Q: What are the two sequences?

A: The target is a siderophore-interacting protein C-terminal domain-containing protein from Pseudoclavibacter: MSIEYSASAWHPSRSRRFMIAGDESDLAVIQLMLSALPDRSHGMVFVEYDAERTEPAPIHCPPRVSIHWLPMQPGPDGHGRALARAIDLWREEFLTAPDFDDPSEFRVWIGCAACPVVAALNREIEAQIQPL

The starting design is an 85-residue minibinder: PPSLPERRFARFVRVLLFVYRLNAEEGDNDPERIFERAIRLLAEMAADSDSANNPFFAFAGYLFTPEGLEALRSEFRAAVELDRQ

Here is the predicted structure of the unmutated complex.
């Protein structure tokens, strides 16, 4: 699955955009954040889920928010890998490309904190977008 | 090392700050109103029986003591003040 299909939709809004990423253990906090956001909020949400055991749950969100459900990779080391890949592709499209928007125009919340690869990505991205 | 409630406080303050920043960009920059709305939403979600087994809501029992709420409010307000600098 590619997340690139939404890249042109991120350009050229003047409103700050957000990205939220998490796994099934983060669903309650993700729903809380989305319910507390303004109706005009726009951004992307990535949720990794175990497609062999569950189906995507409904998430209530503002109209300009897109929800992207990511099937967990199979195997004992699969947890967090699909999420990490999606986060990294998002970063490449929106934060590190030299001709894209100013990184300070994004707000990011990344859960899945038990996965070391995702936790490391979170630290890197927070350093890239933190205001002066 | 920080206790389990302190780690969950820090995580939830990070959630509140994320919500605050996005609301402030749309002109709603009252941190007390944001805090009150988030606590109301948390209480509504914790009352839902389908949400009762979520580890995030296990924290809610401590949070809904007067001491827990005041501690969280104080840490959130401090984080907002630091963010404004």
């Amino acid at each position: 699955m590619s997340i690139e299909y939404s890249a042109s939709a991120w350009h050229p809004s003047r409103s700050r955009r957000f990205m939220i990423a998490g796994d099934e253990s983060d669903l309650a906090v993700i729903q809380l954040m989305l319910s507390a956001l303004p109706d005009r909020s726009h951004g992307m949400v990535f949720v990794e889920y175990d497609a062999e055991r569950t189906e995507p749950a409904p998430i209530h969100c503002p109209p300009r928010v897109s929800i992207h459900w990511l099937p967990m990779q199979p195997g004992p080391d699969g947890h967090g890998r699909a999420l990490a890949r999606a986060i990294d592709l998002w970063r490449e499209e929106f934060l590190t490309a030299p001709d894209f928007d100013d990184p300070s125009e994004f707000r990011v919340w990344i859960g899945c904190a038990a996965c070391p690869v995702v936790a490391a990505l979170n630290r890197e991205i927070e350093a890239q977008i933190q205001p002066l | 090392p920080p206790s389990l409630p302190e780690r969950r406080f820090a995580r939830f303050v990070r959630v509140l700050l994320f919500v605050y920043r996005l609301n402030a960009e749309e002109g709603d920059n009252d941190p007390e109103r944001i805090f009150e709305r988030a606590i109301r939403l948390l209480a509504e979600m914790a009352a839902d029986s389908d949400s009762a087994n979520n580890p995030f809501f296990a924290f809610a029992g401590y949070l809904f003591t007067p001491e827990g709420l005041e501690a969280l409010r104080s840490e959130f307000r401090a984080a907002v003040e630091l963010d404004r600098q």

Q: Where do they meet?

A: The binder's first three helices cover a largely nonpolar patch of the target. It comprises a helical stretch from Ala28 to Ala36, strand residues Phe18, Ile20 and Arg107 to Trp109, and loop residues Arg16, Leu37 and Pro38. All structures and effects described here are computer predictions, not measurements.

Q: What does R21Q/E26A do?

A: In the binder's first helix, Arg21 lies against the target's Arg107, pairing like charges, and Glu26 touches its Pro38. The mutant ranks about level with the start, which remains the parent sequence. Gln21 hydrogen-bonds to Arg107 and Ala26 still reaches Pro38, so relieving the apparent repulsion brings no net gain in this pairing.

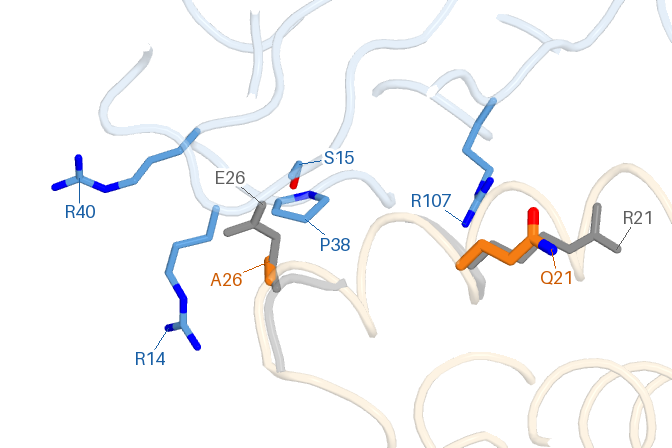
R21Q/E26A near the target's Pro38 and Arg107, with old side chains gray, new ones orange and target residues blue. The close-ups each come from a single predicted structure, whose polar contacts are dashed; a bond that most other predictions lack is treated as absent in the text.

Q: And R14K/E26A?

A: The binder's Arg14, also in the first helix, forms a salt bridge with the target's Glu126 and a hydrogen bond to its Ile110 backbone, while Glu26 touches Pro38. Predicted affinity rises, and this becomes the parent sequence. Lys14 has no lasting partner, and Ala26 keeps the Pro38 contact. Arg14's bonds appear dispensable, but the contacts don't explain the gain, and neither mutation can take sole credit.

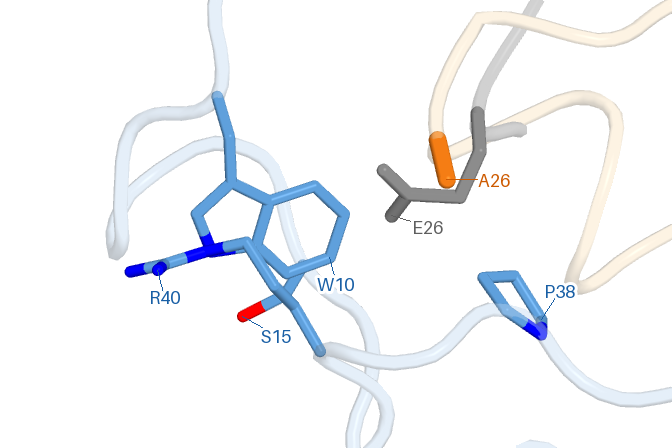
E26A with the target's Trp10, Ser15, Pro38 and Arg40.

Q: What happens with V15P/E25D?

A: On the same helix, Val15 nestles among the target's Val29, Met33 and Trp109, and Glu25 forms salt bridges with its Arg16 and Arg107. The pair is predicted to strengthen binding and is carried forward. Pro15 keeps valine's partners, and Asp25 still touches Arg16 but bridges only to Arg107. The binder's Phe12 and Leu41 lose touch with the target's Leu32. Proline's compact ring may suit this nonpolar spot despite its usual cost in a helix, though the two mutations' effects can't be separated.

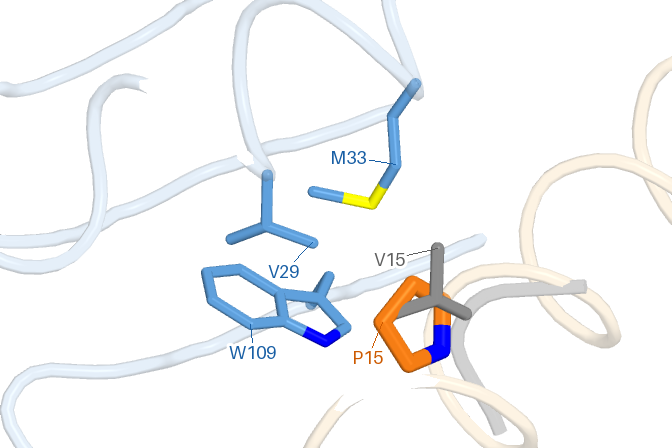
V15P with the target's Val29, Met33 and Trp109.

Q: How does F18L/R21L fare?

A: The binder's Phe18 reaches from the first helix to the target's Phe18, Ile20, Met33, Arg107, Val108 and Trp109, and Arg21 rests against Arg107. This mutant ranks lower and is set aside. Leu21 stays by Arg107, but Leu18 retains only the stretch from Arg107 to Trp109. The smaller side chain probably leaves the hydrophobic pocket underfilled.

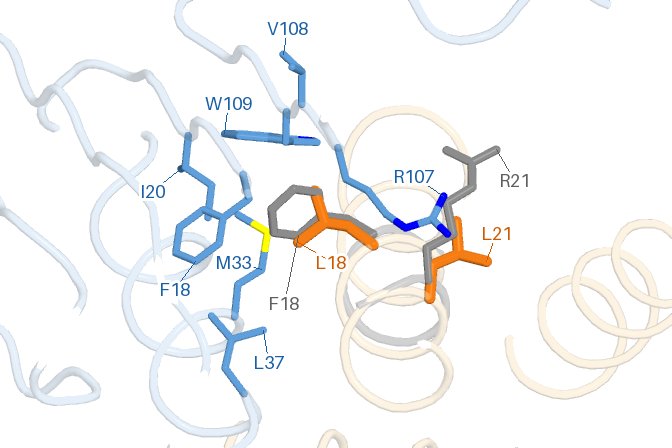
F18L/R21L with target residues including Phe18, Ile20, Met33, Arg107 and Trp109.

Q: What about L41A, in the second helix?

A: The binder's Leu41 lies over the target's Ser35 and Ala36. Predicted affinity falls, so leucine stays. Ala41 only grazes Ser35, and the binder's Arg37 loses a hydrogen bond to that residue's backbone. New contacts from the binder's Phe12 to the target's Val29, and from Ala38 to Leu32, don't compensate. Leucine's bulk probably helps seat this helix.

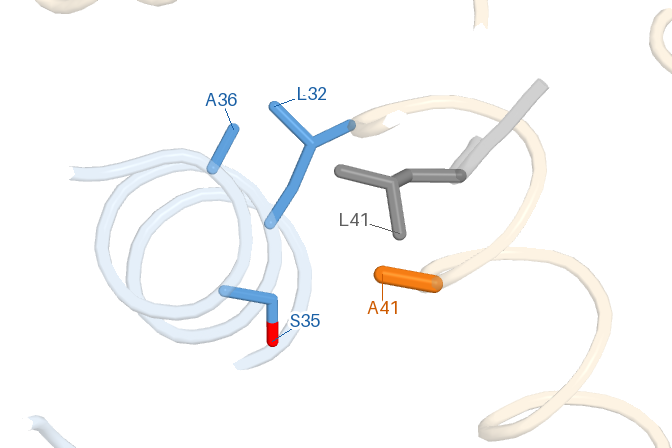
L41A with the target's Leu32, Ser35 and Ala36.

Q: What comes of L22W/R37T?

A: The binder's Leu22, in the first helix, contacts the target's Phe18, Leu37 and Arg107, while Arg37, in the second, hydrogen-bonds to the Ser35 backbone. The mutant is predicted to bind far worse and is dropped. Trp22 spreads to the target's Arg16, Arg17, Pro38 and Ser41, hydrogen-bonding to the last, but Thr37 has no steady partner. The binder's Asn23 also loses its bond to the target's Ala36 backbone, and Ala26 leaves Pro38. The large ring may displace its neighbors, or the missing arginine may be the main cost.

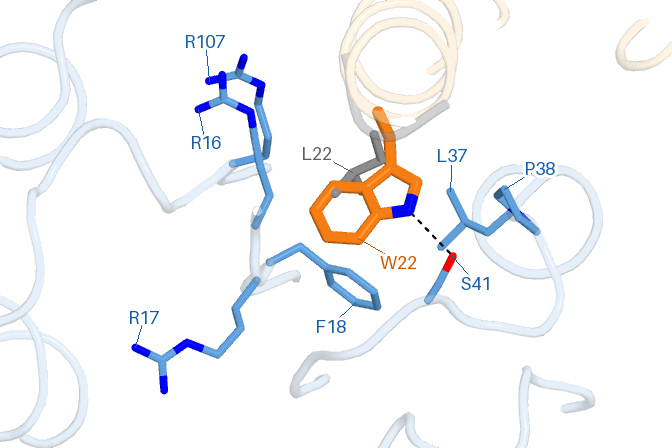
L22W with target residues including Arg16, Phe18, Leu37, Pro38 and Ser41.

Q: What does R21L do alone?

A: It removes the binder's positive charge beside the target's Arg107. The ranking hardly moves, and the parent sequence stands. Leu21 keeps the contact, suggesting that the repulsion costs little. This also points to F18L as the source of the loss in F18L/R21L.

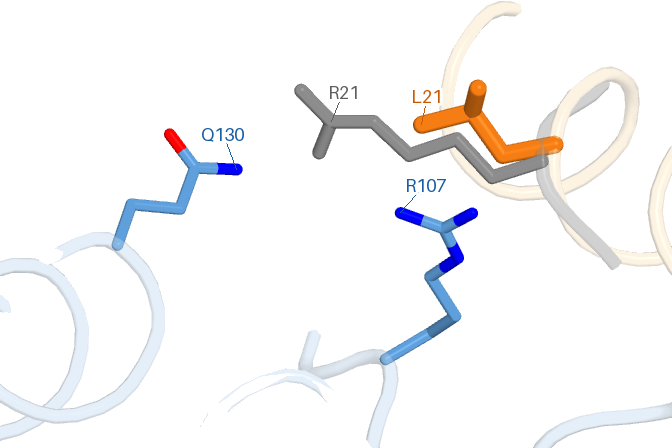
R21L with the target's Arg107 and Gln130.

Q: And L22M/A52E?

A: The binder's Leu22 sits against the target's Phe18, Leu37 and Arg107, and Ala52, in a loop, has no regular target contact. Predicted binding is essentially unchanged, so neither mutation is kept. Met22 preserves leucine's contacts and adds the target's Arg16, as seems reasonable for a flexible nonpolar chain of similar size. Glu52 stays clear of the target.

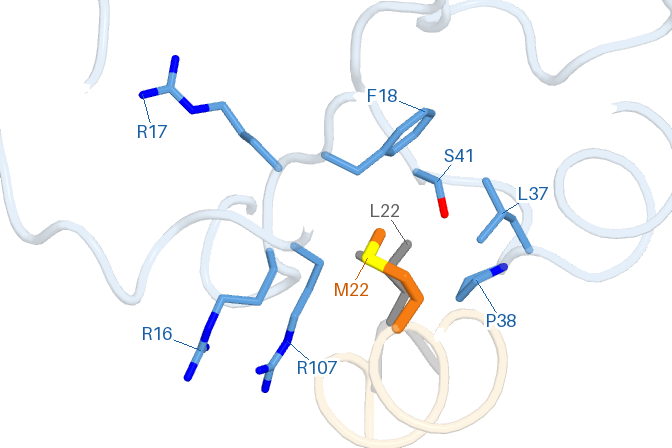
L22M with target residues including Arg16, Phe18, Leu37 and Arg107.

Q: What if that position turns polar, with L22Q?

A: The binder gives up leucine's nonpolar contact with the target's Phe18, Leu37 and Arg107. The mutant ranks about the same and isn't adopted. Gln22 still touches Leu37 and hydrogen-bonds to the target's Arg107 and Arg16 backbone, while its own backbone bonds to Ser15. The binder's Asp25 also gains contacts with Ser15 and Arg16. At this border between nonpolar and polar surface, hydrogen bonds may make up for lost packing.

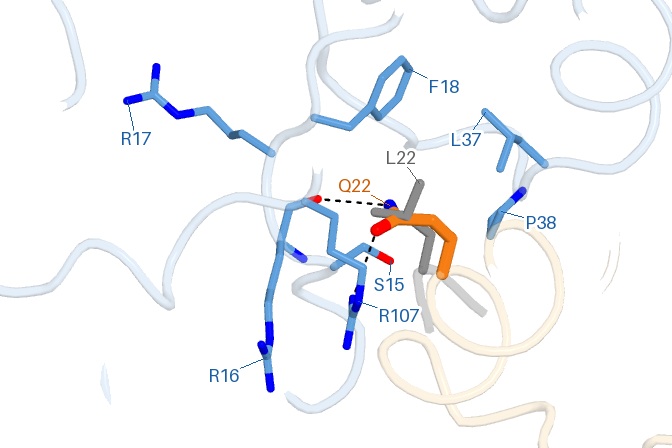
L22Q with target residues including Ser15, Arg16, Leu37 and Arg107.

Q: How does F18D/F57Y turn out?

A: The binder's Phe18 fills the pocket lined by the target's Phe18, Ile20, Met33 and Trp109, and Phe57, in the third helix, touches Ala28. These mutations are predicted to weaken binding and are discarded. The binder shifts on the target, leaving Asp18 against only Leu132 and Tyr57 without a steady contact. The binder's Arg11 finds a salt bridge to the target's Asp26, but Arg21 loses Arg107 and Leu22 loses Leu37. A carboxylate is costly to bury, which probably drives the shift, though F57Y may contribute.

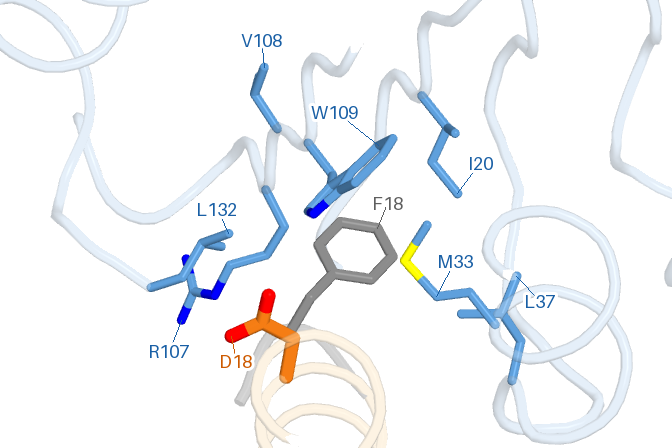
F18D with target residues including Ile20, Met33, Trp109 and Leu132.

Q: What about R21L/I34V?

A: The binder's Arg21 adjoins the target's Arg107, while Ile34, in the second helix, has no lasting target contact. Predicted affinity holds steady, and the parent sequence is retained. Leu21 again touches Arg107, Val34 stays off the interface, and the binder's Arg37 moves its backbone bond from the target's Ser35 to Ala36. That looks like an even exchange.

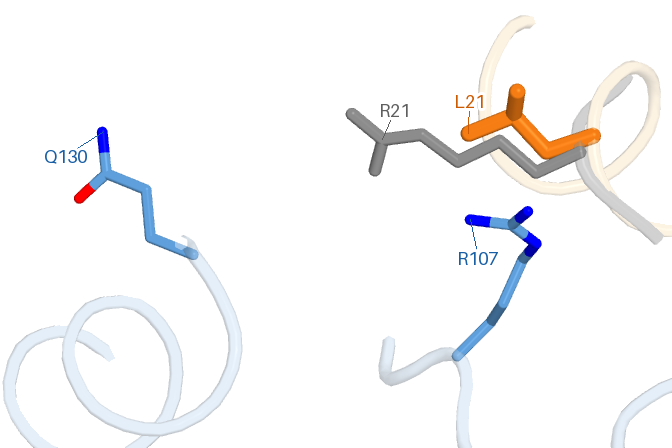
R21L with the target's Arg107 and Gln130.

Q: What does R11A do?

A: The binder's Arg11, in the first helix, only brushes the target's Val29. The mutant ranks higher and becomes the parent sequence. Ala11 is just as marginal a contact, but the binder's Arg37 now bonds to the target's Ala36 backbone as well as Ser35, and Phe56 gains Leu32. The benefit seems indirect: removing a long, charged side chain may let the helices settle more snugly.

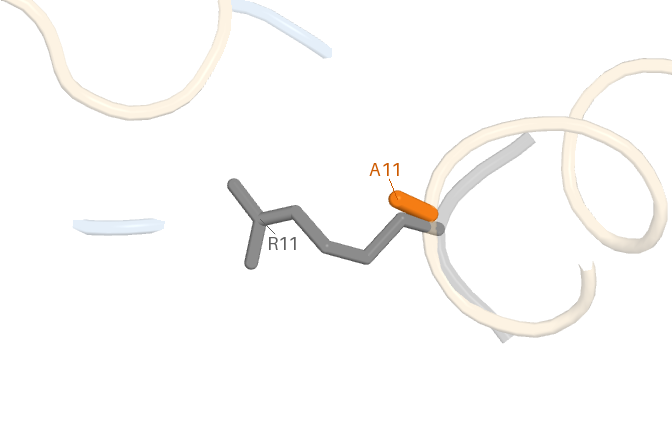
R11A, with no target residue close enough to be drawn.

Q: And L22M by itself on this parent sequence?

A: The binder's Leu22 still meets the target's Phe18, Leu37 and Arg107. There is no appreciable change in rank, so leucine remains. Met22 has the same partners, although the binder's Phe56 slips off the target's Leu32. Methionine again looks like an equivalent substitute.

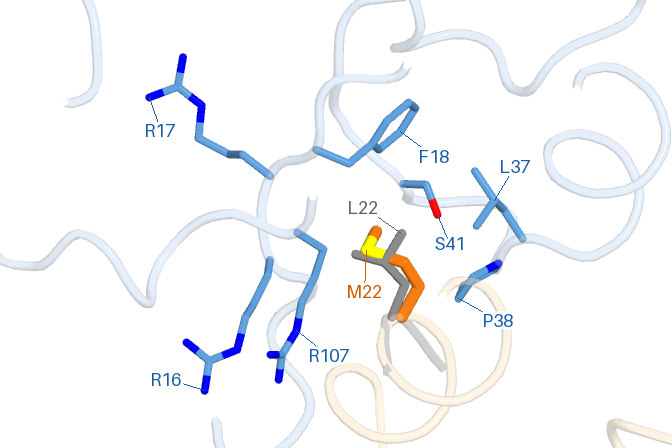
L22M with target residues including Phe18, Leu37 and Arg107.

Q: What happens with L22N/N23E?

A: Next to Leu22 and its contacts with the target's Phe18, Leu37 and Arg107, the binder's Asn23 hydrogen-bonds to the Ala36 backbone and touches Pro38. Predicted affinity falls sharply, and the mutant is rejected. Asn22 bonds to Arg107 and touches the target's Phe18 and Ala36, but Glu23 scarcely reaches Ala36. The binder's Ala26 loses Pro38, and Arg37 its bond to Ser35. Since glutamine is tolerated at 22, polarity there is unlikely to be the whole cause. Asparagine may be too short, or the problem may be that glutamate cannot donate a hydrogen bond to a backbone carbonyl.

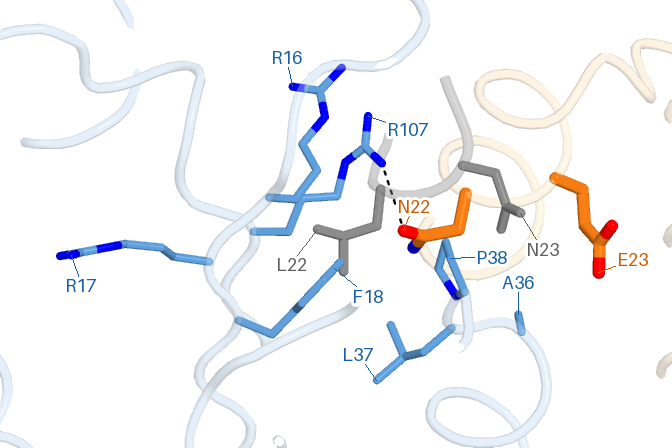
L22N/N23E with target residues including Phe18, Ala36, Leu37, Pro38 and Arg107.

Q: How about R21Y/A26S?

A: The binder's Arg21 flanks the target's Arg107, and Ala26 touches its Pro38. The pair is predicted to bind worse and goes no further. Tyr21 and Ser26 keep those partners, so the contacts offer no explanation. Tyrosine's bulk or serine's weaker preference for helices could be responsible.

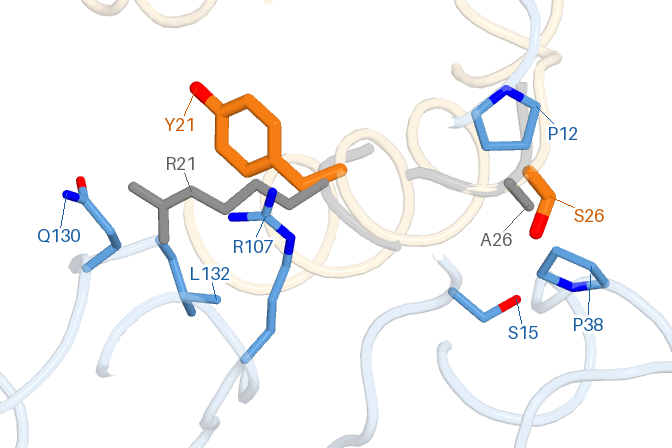
R21Y/A26S with target residues including Pro38, Arg107 and Gln130.

Q: What does A79L do?

A: Ala79, in the binder's fourth helix, makes no steady contact with the target. The mutant ranks on a par with the parent sequence and isn't kept. Leu79 is likewise off the interface, which probably explains why the extra bulk matters little.

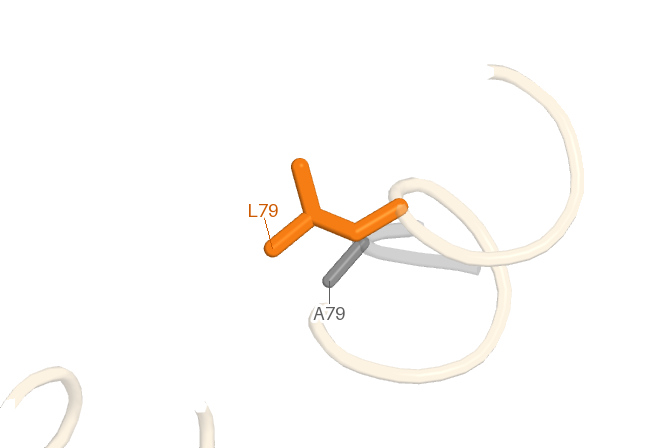
A79L, with no target residue near enough to be drawn.

Q: And V19I/F56L?

A: The binder's Val19, in the first helix, touches the target's Met33 and Ala36, and Phe56, in the third, covers Ala28, Val29 and Leu32. Predicted affinity falls, leaving the parent sequence in place. Ile19 keeps valine's partners, whereas Leu56 no longer reaches Leu32. Losing the ring's breadth is a plausible cause, but Met22 accompanies the same lost contact without penalty, so crowding by isoleucine is also possible.

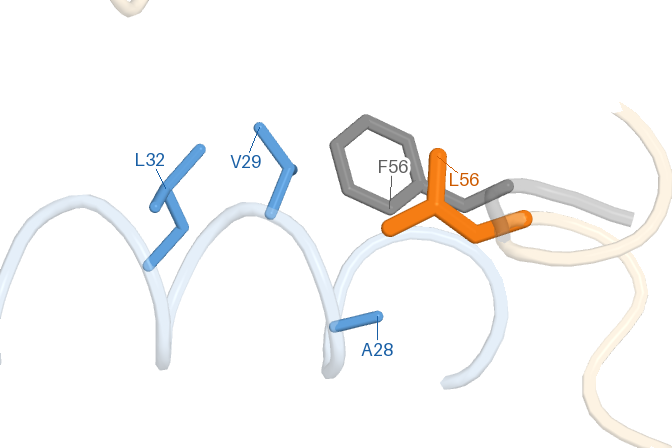
F56L with the target's Ala28, Val29 and Leu32.

Q: Which design ranks highest overall?

A: The one carrying R11A/R14K/V15P/E25D/E26A, which is predicted to bind far better than the start, with a confidently modelled interface: PPSLPERRFAAFVKPLLFVYRLNADAGDNDPERIFERAIRLLAEMAADSDSANNPFFAFAGYLFTPEGLEALRSEFRAAVELDRQ

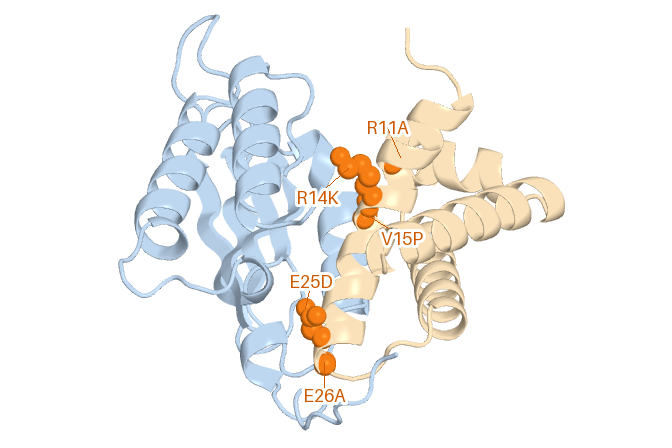
The final complex, with the target pale blue, the binder pale orange and side chains that differ from the start as orange spheres.

Q: What does this target want from a binder?

A: The predictions favor a nonpolar core: the binder's Phe18 in the pocket by the target's Ile20, Met33 and Trp109, with compact Pro15 and Val19 alongside. Leu41, Leu42, Met45, Phe56 and Phe57 cover the target's helix from Ala28 to Ala36. At the rim, the favored design has hydrogen-bond donors Asn23 and Arg37 facing the target's backbone at Ser35 and Ala36, and an acidic residue at 25 facing Arg107.

Alanine is preferred to arginine at binder position 11, while Lys14 and Ala26 are supported only in combination. Position 22 accepts leucine, methionine or glutamine, and position 21 gains nothing from trading arginine for leucine. The predictions argue against shrinking Leu41 and against a smaller or charged residue at 18. They also disfavor R21Y/A26S, V19I/F56L and especially L22W/R37T and L22N/N23E, both of which break the hydrogen bonds to the target's backbone at the rim.